Antibody Fv design against UPF0235 protein GH146_00215

The target was UPF0235 protein GH146_00215: MRLQETAQGVVLDVYVKPNSKEFRLELDEGELVVLCREAPVKGKVNKELLKKFSRLFGRKVELVSGFTSRQKKFLISDIEVDEVNRILASASNTR

Starting design, numbered sequentially along each chain: VH: EVQLLESGGGLVQPGGSLRLSCAASGFLSNFPVMNWVRQAPGKGLEWVSSIRLSSGRIYYADSVKGRFTISRDNSKNTLYLQMNSLRAEDTAVYYCAGPLRDSNDDVWGQGTTVTVSS VL: DIQMTQSPSSLSASVGDRVTITCRSSQRVEMVTNWYQQKPGKAPKLLIFVNSKLASGVPSRFRGSGSETDFTLTISGLQPEDSATYYCQQDDGSSYTFGGGTKVEIK

Here is the predicted structure of the unmutated complex.
Amino acid sequence: MRLQETAQGVVLDVYVKPNSKEFRLELDEGELVVLCREAPVKGKVNKELLKKFSRLFGRKVELVSGFTSRQKKFLISDIEVDEVNRILASASNTR
Amino acid sequence: EVQLLESGGGLVQPGGSLRLSCAASGFLSNFPVMNWVRQAPGKGLEWVSSIRLSSGRIYYADSVKGRFTISRDNSKNTLYLQMNSLRAEDTAVYYCAGPLRDSNDDVWGQGTTVTVSS
Amino acid sequence: DIQMTQSPSSLSASVGDRVTITCRSSQRVEMVTNWYQQKPGKAPKLLIFVNSKLASGVPSRFRGSGSETDFTLTISGLQPEDSATYYCQQDDGSSYTFGGGTKVEIK
């Protein structure tokens, strides 16, 4: 499961594909794949992800693991898993 | 500042019942999750029960399932723990606690003591 | 319920030392670990949440790390006020199980 509900919010597990032509969310067999425009150099992908996720969820978003890995975990504060699922379903359908 | 205050502890015989209260000085909605946590004399912390205040989902430790019921009254900003079929091993200080919304902090009450003894 | 094994149960160290406390869960499922400090006669206080994030007002000498089943709390540069009992807590979204605790004493 790519979503983990905690007392502080939801931990989102993502696999990142850098150097893409567009920023895009794909749901692939229960895994969230995120296409990022930025190159995989020193924090640029992480900055793009934090910016896009903060806008998408309307909550504080922090990177909690995977700082140098394509497999990353983010904490989305003050949200529940049902709302995260709703937002992700909407975003993967419309871009 | 949001504060939590537990009450309702006391001395009760085995098989008896008590209801604990946890009053918040602000809105309960400031807490995404509220917990009851207990600590027996000289022992460690033991999680008892939780409620997610937005969804209403409730969880219990195996040691209390079927005997304890967590609930809340949003109009009174109060969390409750109804404890039935009490046993000697339920003797503890009971805390209510939860993370504070929009914060990297949590809030704990000072605890209320429950003693289950013949 | 998930079982949490915390070690050591107690330790004694000098001011300035680096101490490490470990917490191991019985299951290899997705979970986060929180860490609490409790001084005698006081309610517990959150130190670390979601493995590594510092709670408000917690000094940077406290650090949380780990993943899967093995989690650690590290205190670098131990101070006299760090004398307390420390608890890990596993949060899997439905249960919030505490470890057995580690009493830290200053020599």

All structures and binding outcomes here are computer predictions rather than measurements.

In trial 1, the VH N104->L variant showed reduced predicted binding. The asparagine, in CDR-H3, had hydrogen-bonded to target K60, whereas leucine only grazed target E62. A hydrocarbon side chain cannot make that bond and probably suited this charged patch poorly. The starting design remained the working design.

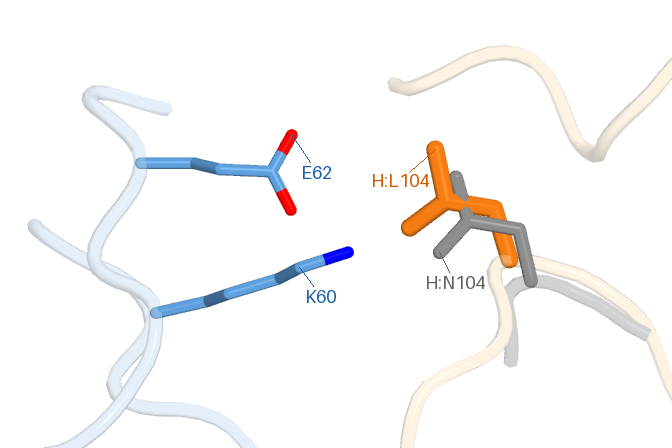
VH N104->L beside target K60 and E62, with the old side chain gray, the new one orange and target residues blue. These views use one predicted model apiece and draw its polar contacts as dashes; some don't hold up in repeat predictions, and the text doesn't count them.

In trial 2, scoring of VL S52->N placed its predicted binding above that of the working design. The CDR-L2 serine had hardly reached target V64, but asparagine hydrogen-bonded to its backbone. The longer amide side chain seemed well suited to reaching the main chain of this strand. VH R57 also gained a salt bridge with target D82. The change was carried forward.

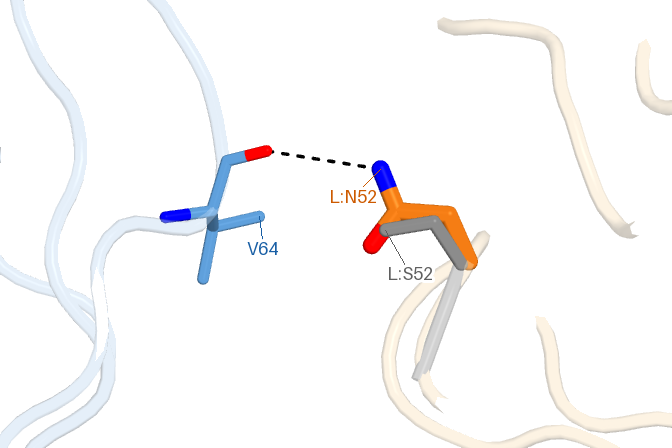
VL S52->N beside target V64.

Trial 3 combined VL E30->G and VL M31->L in CDR-L1, which tended to worsen predicted binding. In the working design, VL E30 formed a salt bridge with target K73 and the backbone of VL M31 hydrogen-bonded to target Q4. Glycine gave up the salt bridge and made a backbone bond to Q4 itself, while leucine only brushed that residue. VL G93 also lost its backbone bond to target E5. The cost could not be assigned to either change, and both were dropped.

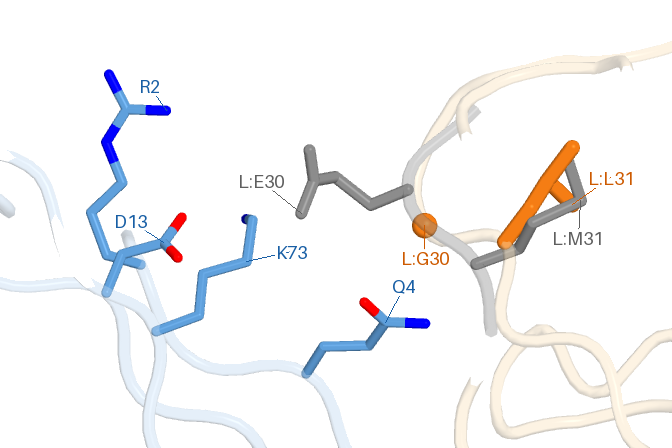
VL E30->G and VL M31->L near target R2, Q4, D13 and K73.

Trial 4 applied VH N104->L to the updated working design, and the variant was expected to bind less tightly. The hydrogen bond to target K60 disappeared again, and leucine found no lasting partner. A new bond from the VL D91 backbone to target Q4 evidently did not compensate. Asparagine stayed.

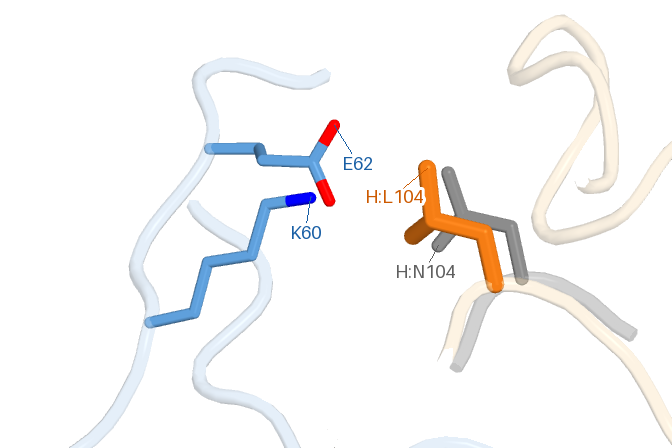
VH N104->L beside target K60 and E62.

In trial 5, the variant with VH R52->N and VL E30->G was predicted to be a far weaker binder than the working design. VH R52, in CDR-H2, had lain against target E5 and E80, formed a salt bridge with E5 and hydrogen-bonded to the target T6 backbone. The model could not place the variant reliably, so its contacts were unknown. Removing the arginine with nothing to take over its role may have hurt, but the VL E30 salt bridge to target K73 went too. Neither change was kept.

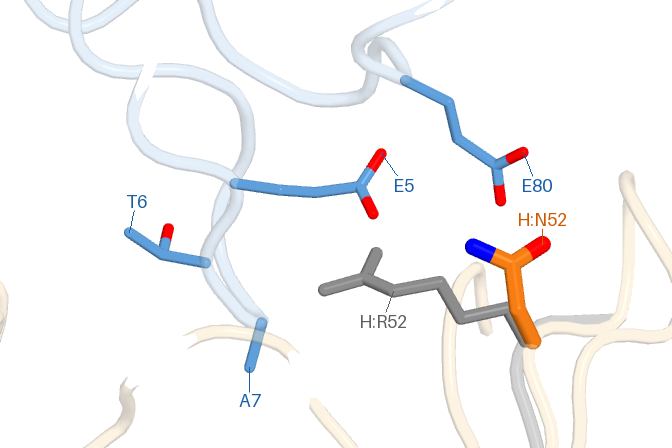
VH R52->N near target E5, T6, A7 and E80, with the variant laid onto the earlier design's pose.

In trial 6, affinity with VL F49->D and VL Y96->R was estimated to be far lower than that of the working design. The framework residue VL F49 had rested against target Q8, and VL Y96 in CDR-L3 lightly touched target A7. No dependable binding pose emerged. Replacing two aromatic rings with charges beside this uncharged stretch of the target loop was a plausible cause. The pair was discarded.

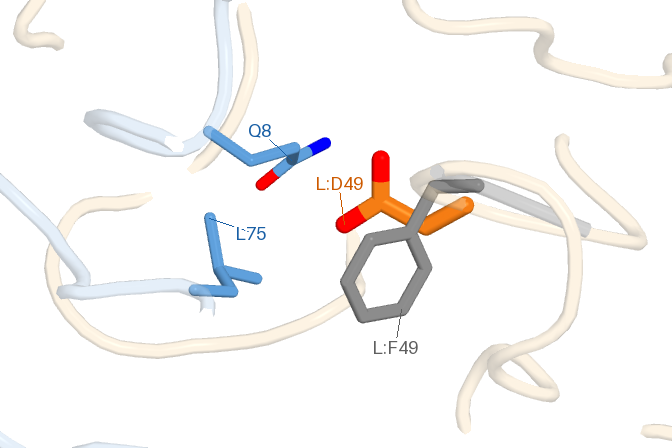
VL F49->D near target Q8 and L75, with the variant laid onto the earlier design's pose.

In trial 7, the VH S55->K variant showed essentially unchanged predicted binding. The CDR-H2 serine had hydrogen-bonded to target E80. Lysine instead formed a salt bridge with target D82, and VH S54 took over the bond to E80. Meanwhile VH R57 lost its salt bridge to D82, and VL K53 lost one to target E62. The gains and losses appeared to cancel, and the serine was retained.

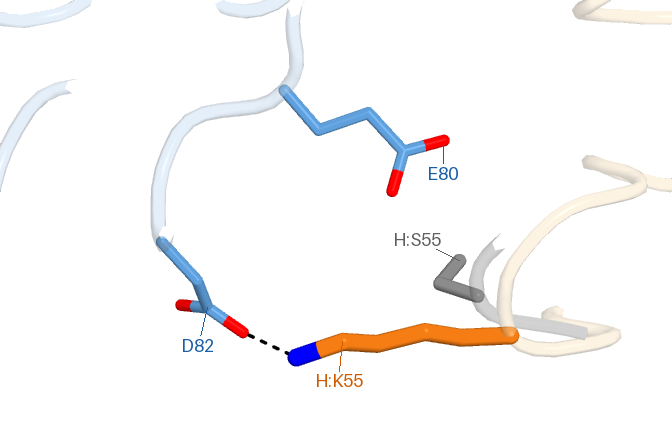
VH S55->K beside target E80 and D82.

In trial 8, scoring of VH Y59->S, VL E30->R and VL F49->N together put predicted binding far below that of the working design. VH Y59, in CDR-H2, had made no stable target contact, and the variant's pose was too uncertain to read. Arginine reversed the charge that had paired with target K73, and asparagine removed the ring lying against target Q8. Either could have contributed, and none of the changes was kept.

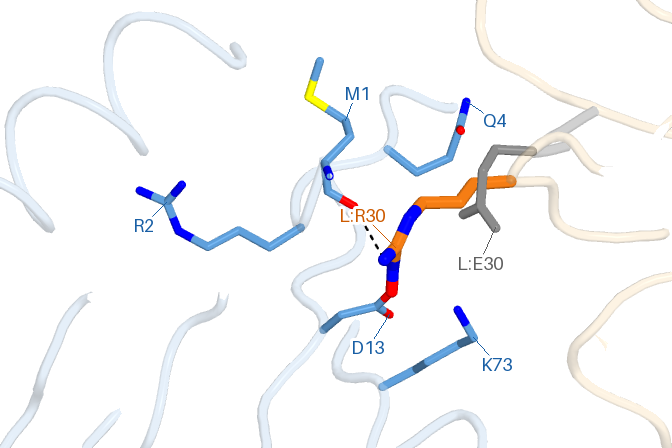
VL E30->R near target M1, R2, Q4, D13 and K73.

Trial 9 brought together VL E30->Y, VL V50->M and VL G93->K, which greatly worsened predicted binding. Besides the VL E30 salt bridge to target K73, these positions had supplied CDR-L2 packing from VL V50 onto target V64 and L75, and a main-chain hydrogen bond between VL G93 and target E5. The model found no convincing pose. All three replacements were larger, so crowding was possible, though no culprit could be singled out. All were dropped.

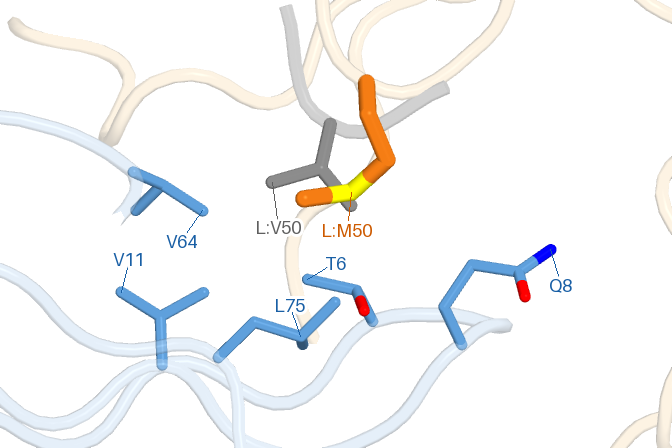
VL V50->M near target T6, Q8, V11, V64 and L75.

In trial 10, the VL G93->R variant was expected to bind far less tightly than the working design. Arginine preserved the CDR-L3 backbone bond to target E5 and added packing against it, while VL V32 gained contact with target Q4. These contacts did not explain the loss. Glycine may allow a loop shape that long side chains strain, which would also fit the lysine in trial 9. Glycine stayed.

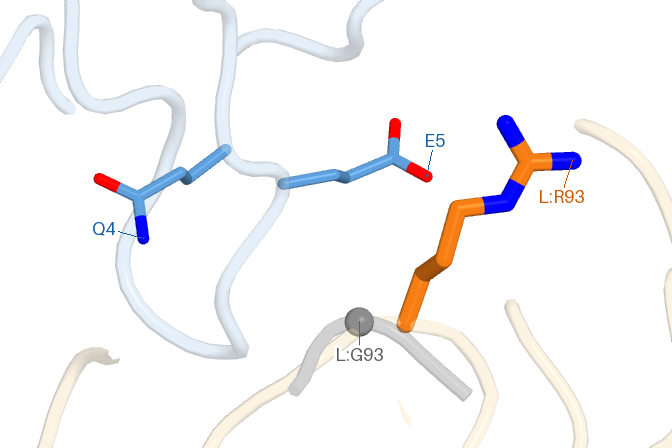
VL G93->R beside target Q4 and E5.

In trial 11, the variant with VH R52->H and VH N104->E was probably a much weaker binder than the working design, according to the model. Histidine still lay against target E5 but lost the arginine's salt bridge, its bond to the target T6 backbone and its contact with target E80. Glutamate formed a salt bridge with target K60 but sat close to the like-charged target E62, which may have offset it. VL N52 also lost its bond to the target V64 backbone. Both changes were set aside.

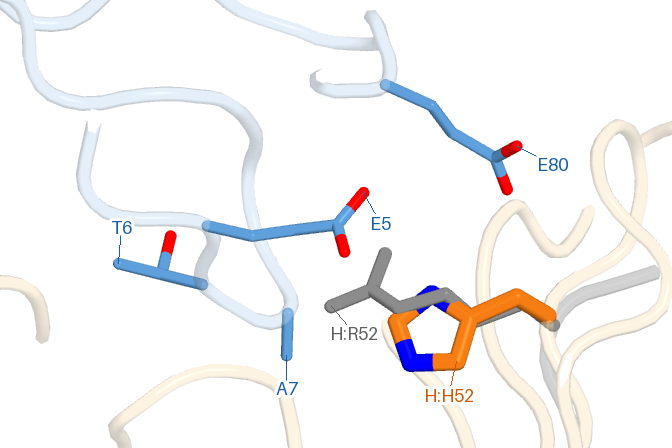
VH R52->H near target E5, T6, A7 and E80.

In trial 12, affinity with VH R52->M and VL D92->A was estimated to be far below that of the working design. The variant could not be positioned with confidence. Methionine is long but cannot replace arginine's polar bonds to target E5 and T6, which made it the likelier cause. VL D92, in CDR-L3, had bonded to target Q4 through its backbone, as alanine could in principle. The changes were not tested separately, and neither was kept.

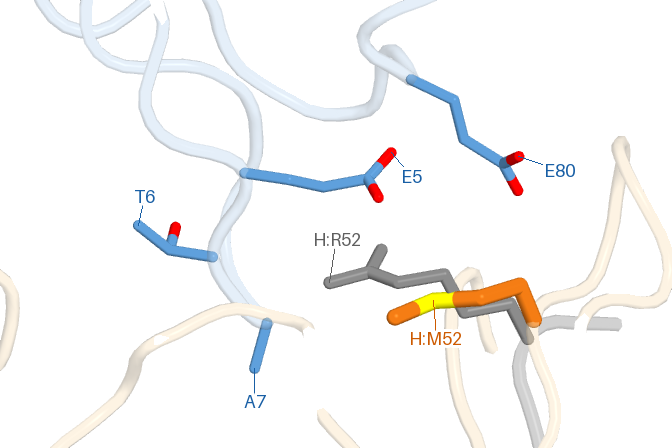
VH R52->M near target E5, T6, A7 and E80.

In trial 13, the variant with VH P32->R, VL V29->I and VL E30->G showed improved predicted binding. The CDR-H1 proline had only skimmed target A7 and D78, whereas arginine lay against target Q8 and formed a salt bridge with D78. VL position 29 had no persistent target contact before or after. VL G30 traded the salt bridge with target K73 for a backbone bond to target Q4, and VH R57 lost its salt bridge to target D82. A positive charge reaching the acidic loop was an appealing explanation, but its effect was not isolated. All three changes were carried forward.

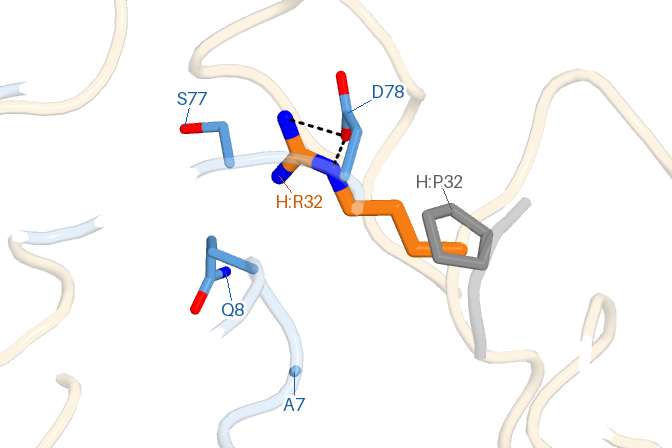
VH P32->R near target A7, Q8, S77 and D78.

In trial 14, scoring of VL G30->N, VL N34->R and VL Y96->R placed predicted binding far below that of the working design. VL G30 had bonded to target Q4, VL N34 had no regular target contact, and VL Y96 now sat against target A7. No trustworthy pose was obtained. As in trial 6, arginine may have been a poor substitute for a ring beside the small, nonpolar A7, though the other changes clouded this. All were discarded.

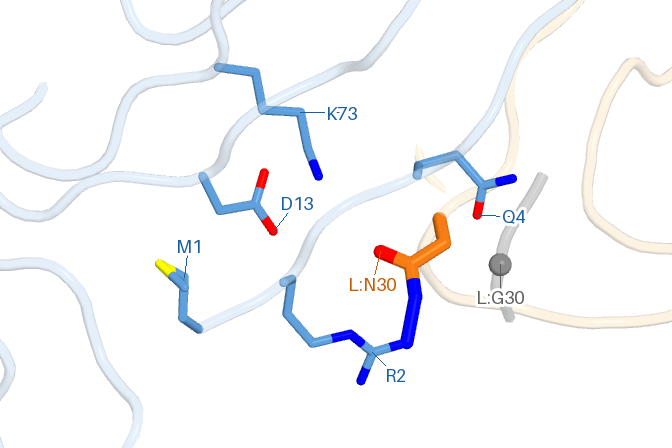
VL G30->N near target M1, R2, Q4, D13 and K73.

Trial 15 paired VL K53->R with VL S94->K, which tended to leave predicted binding as it was. The CDR-L2 lysine had lain along target E62 and V64 and hydrogen-bonded to the target L63 backbone. Arginine kept the V64 contact and exchanged the backbone bond for a salt bridge with E62, apparently an even trade. VL S94 in CDR-L3 had no settled contact, and lysine there scarcely reached target E5. The working design was unchanged.

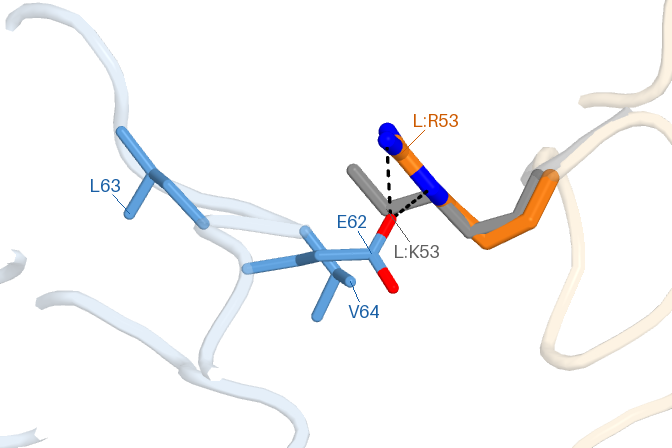
VL K53->R beside target E62, L63 and V64.

In trial 16, the variant with VH R52->N and VL D92->N was expected to bind more tightly than the working design. VH N52 hydrogen-bonded to target E5 and E80 in place of the arginine's salt bridges, and VL N92 kept the backbone bond to target Q4. VH R32 gave up its Q8 contact and D78 salt bridge on the target, instead pairing with E5 and bonding to the T6 and A7 backbone. The VH D102 backbone lost its bond to target D78.

VH R32 thus appeared to inherit the old role of VH R52. This could explain the contrast with trials 5, 11 and 12, where position 32 was still proline. Removing a negative charge at VL 92 may also have helped near the acidic target E5, so neither change could take sole credit. Both were kept.

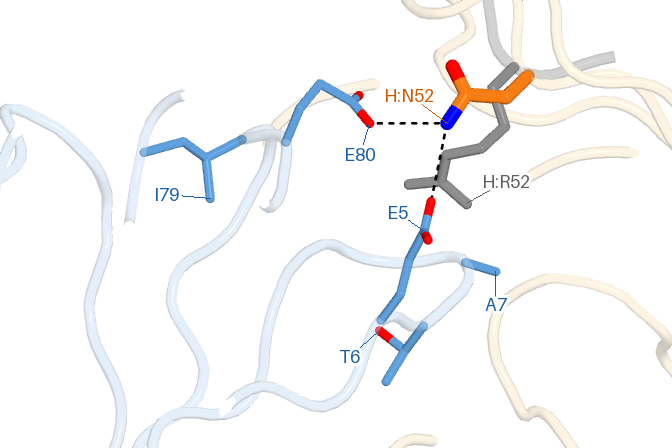
VH R52->N near target E5, T6, A7, I79 and E80.

The trial 16 variant was the best overall, with a confidently modelled interface and far better predicted binding than the start. It carried VH P32->R and R52->N, plus VL V29->I, E30->G, S52->N and D92->N.

Final design: VH: EVQLLESGGGLVQPGGSLRLSCAASGFLSNFRVMNWVRQAPGKGLEWVSSINLSSGRIYYADSVKGRFTISRDNSKNTLYLQMNSLRAEDTAVYYCAGPLRDSNDDVWGQGTTVTVSS VL: DIQMTQSPSSLSASVGDRVTITCRSSQRIGMVTNWYQQKPGKAPKLLIFVNNKLASGVPSRFRGSGSETDFTLTISGLQPEDSATYYCQQDNGSSYTFGGGTKVEIK

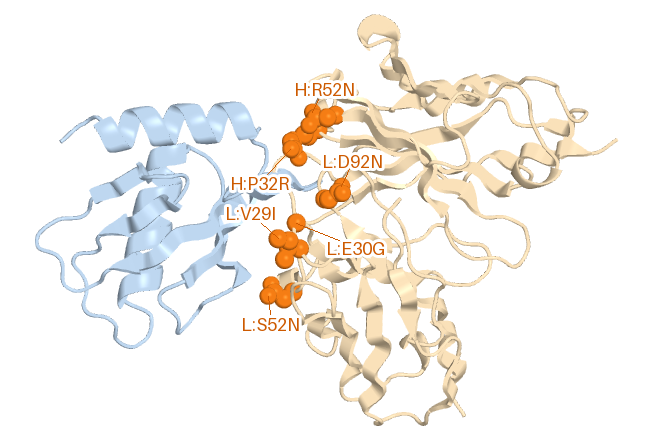
The final complex, with the target pale blue, the binder pale orange and side chains that differ from the start as orange spheres.

For this target, the predictions favored an arginine reaching the acidic E5 and E80 and the nearby backbone. VH R32 filled that role, supported by a neutral amide at VH 52, while VH R101 paired with target D78. Target Q4 and E5 were held by backbone bonds from VL G30, M31, N92 and G93. Target T6, A7, Q8, V64 and L75 suited nonpolar or aromatic partners, supplied by VH V33 and P99 and VL V32, F49, V50 and Y96, with VL D91 bonding to the A7 backbone. The target stretch from K60 to V64 favored asparagines at VH 104 and VL 52 and a long basic side chain at VL 53.

The predictions argued against leucine at VH 104, a long basic residue at VL 93, and removing VH R52 without another arginine to cover for it. Replacing VL F49 or Y96 with charged or small polar residues also looked unfavorable, although this was seen only alongside other changes.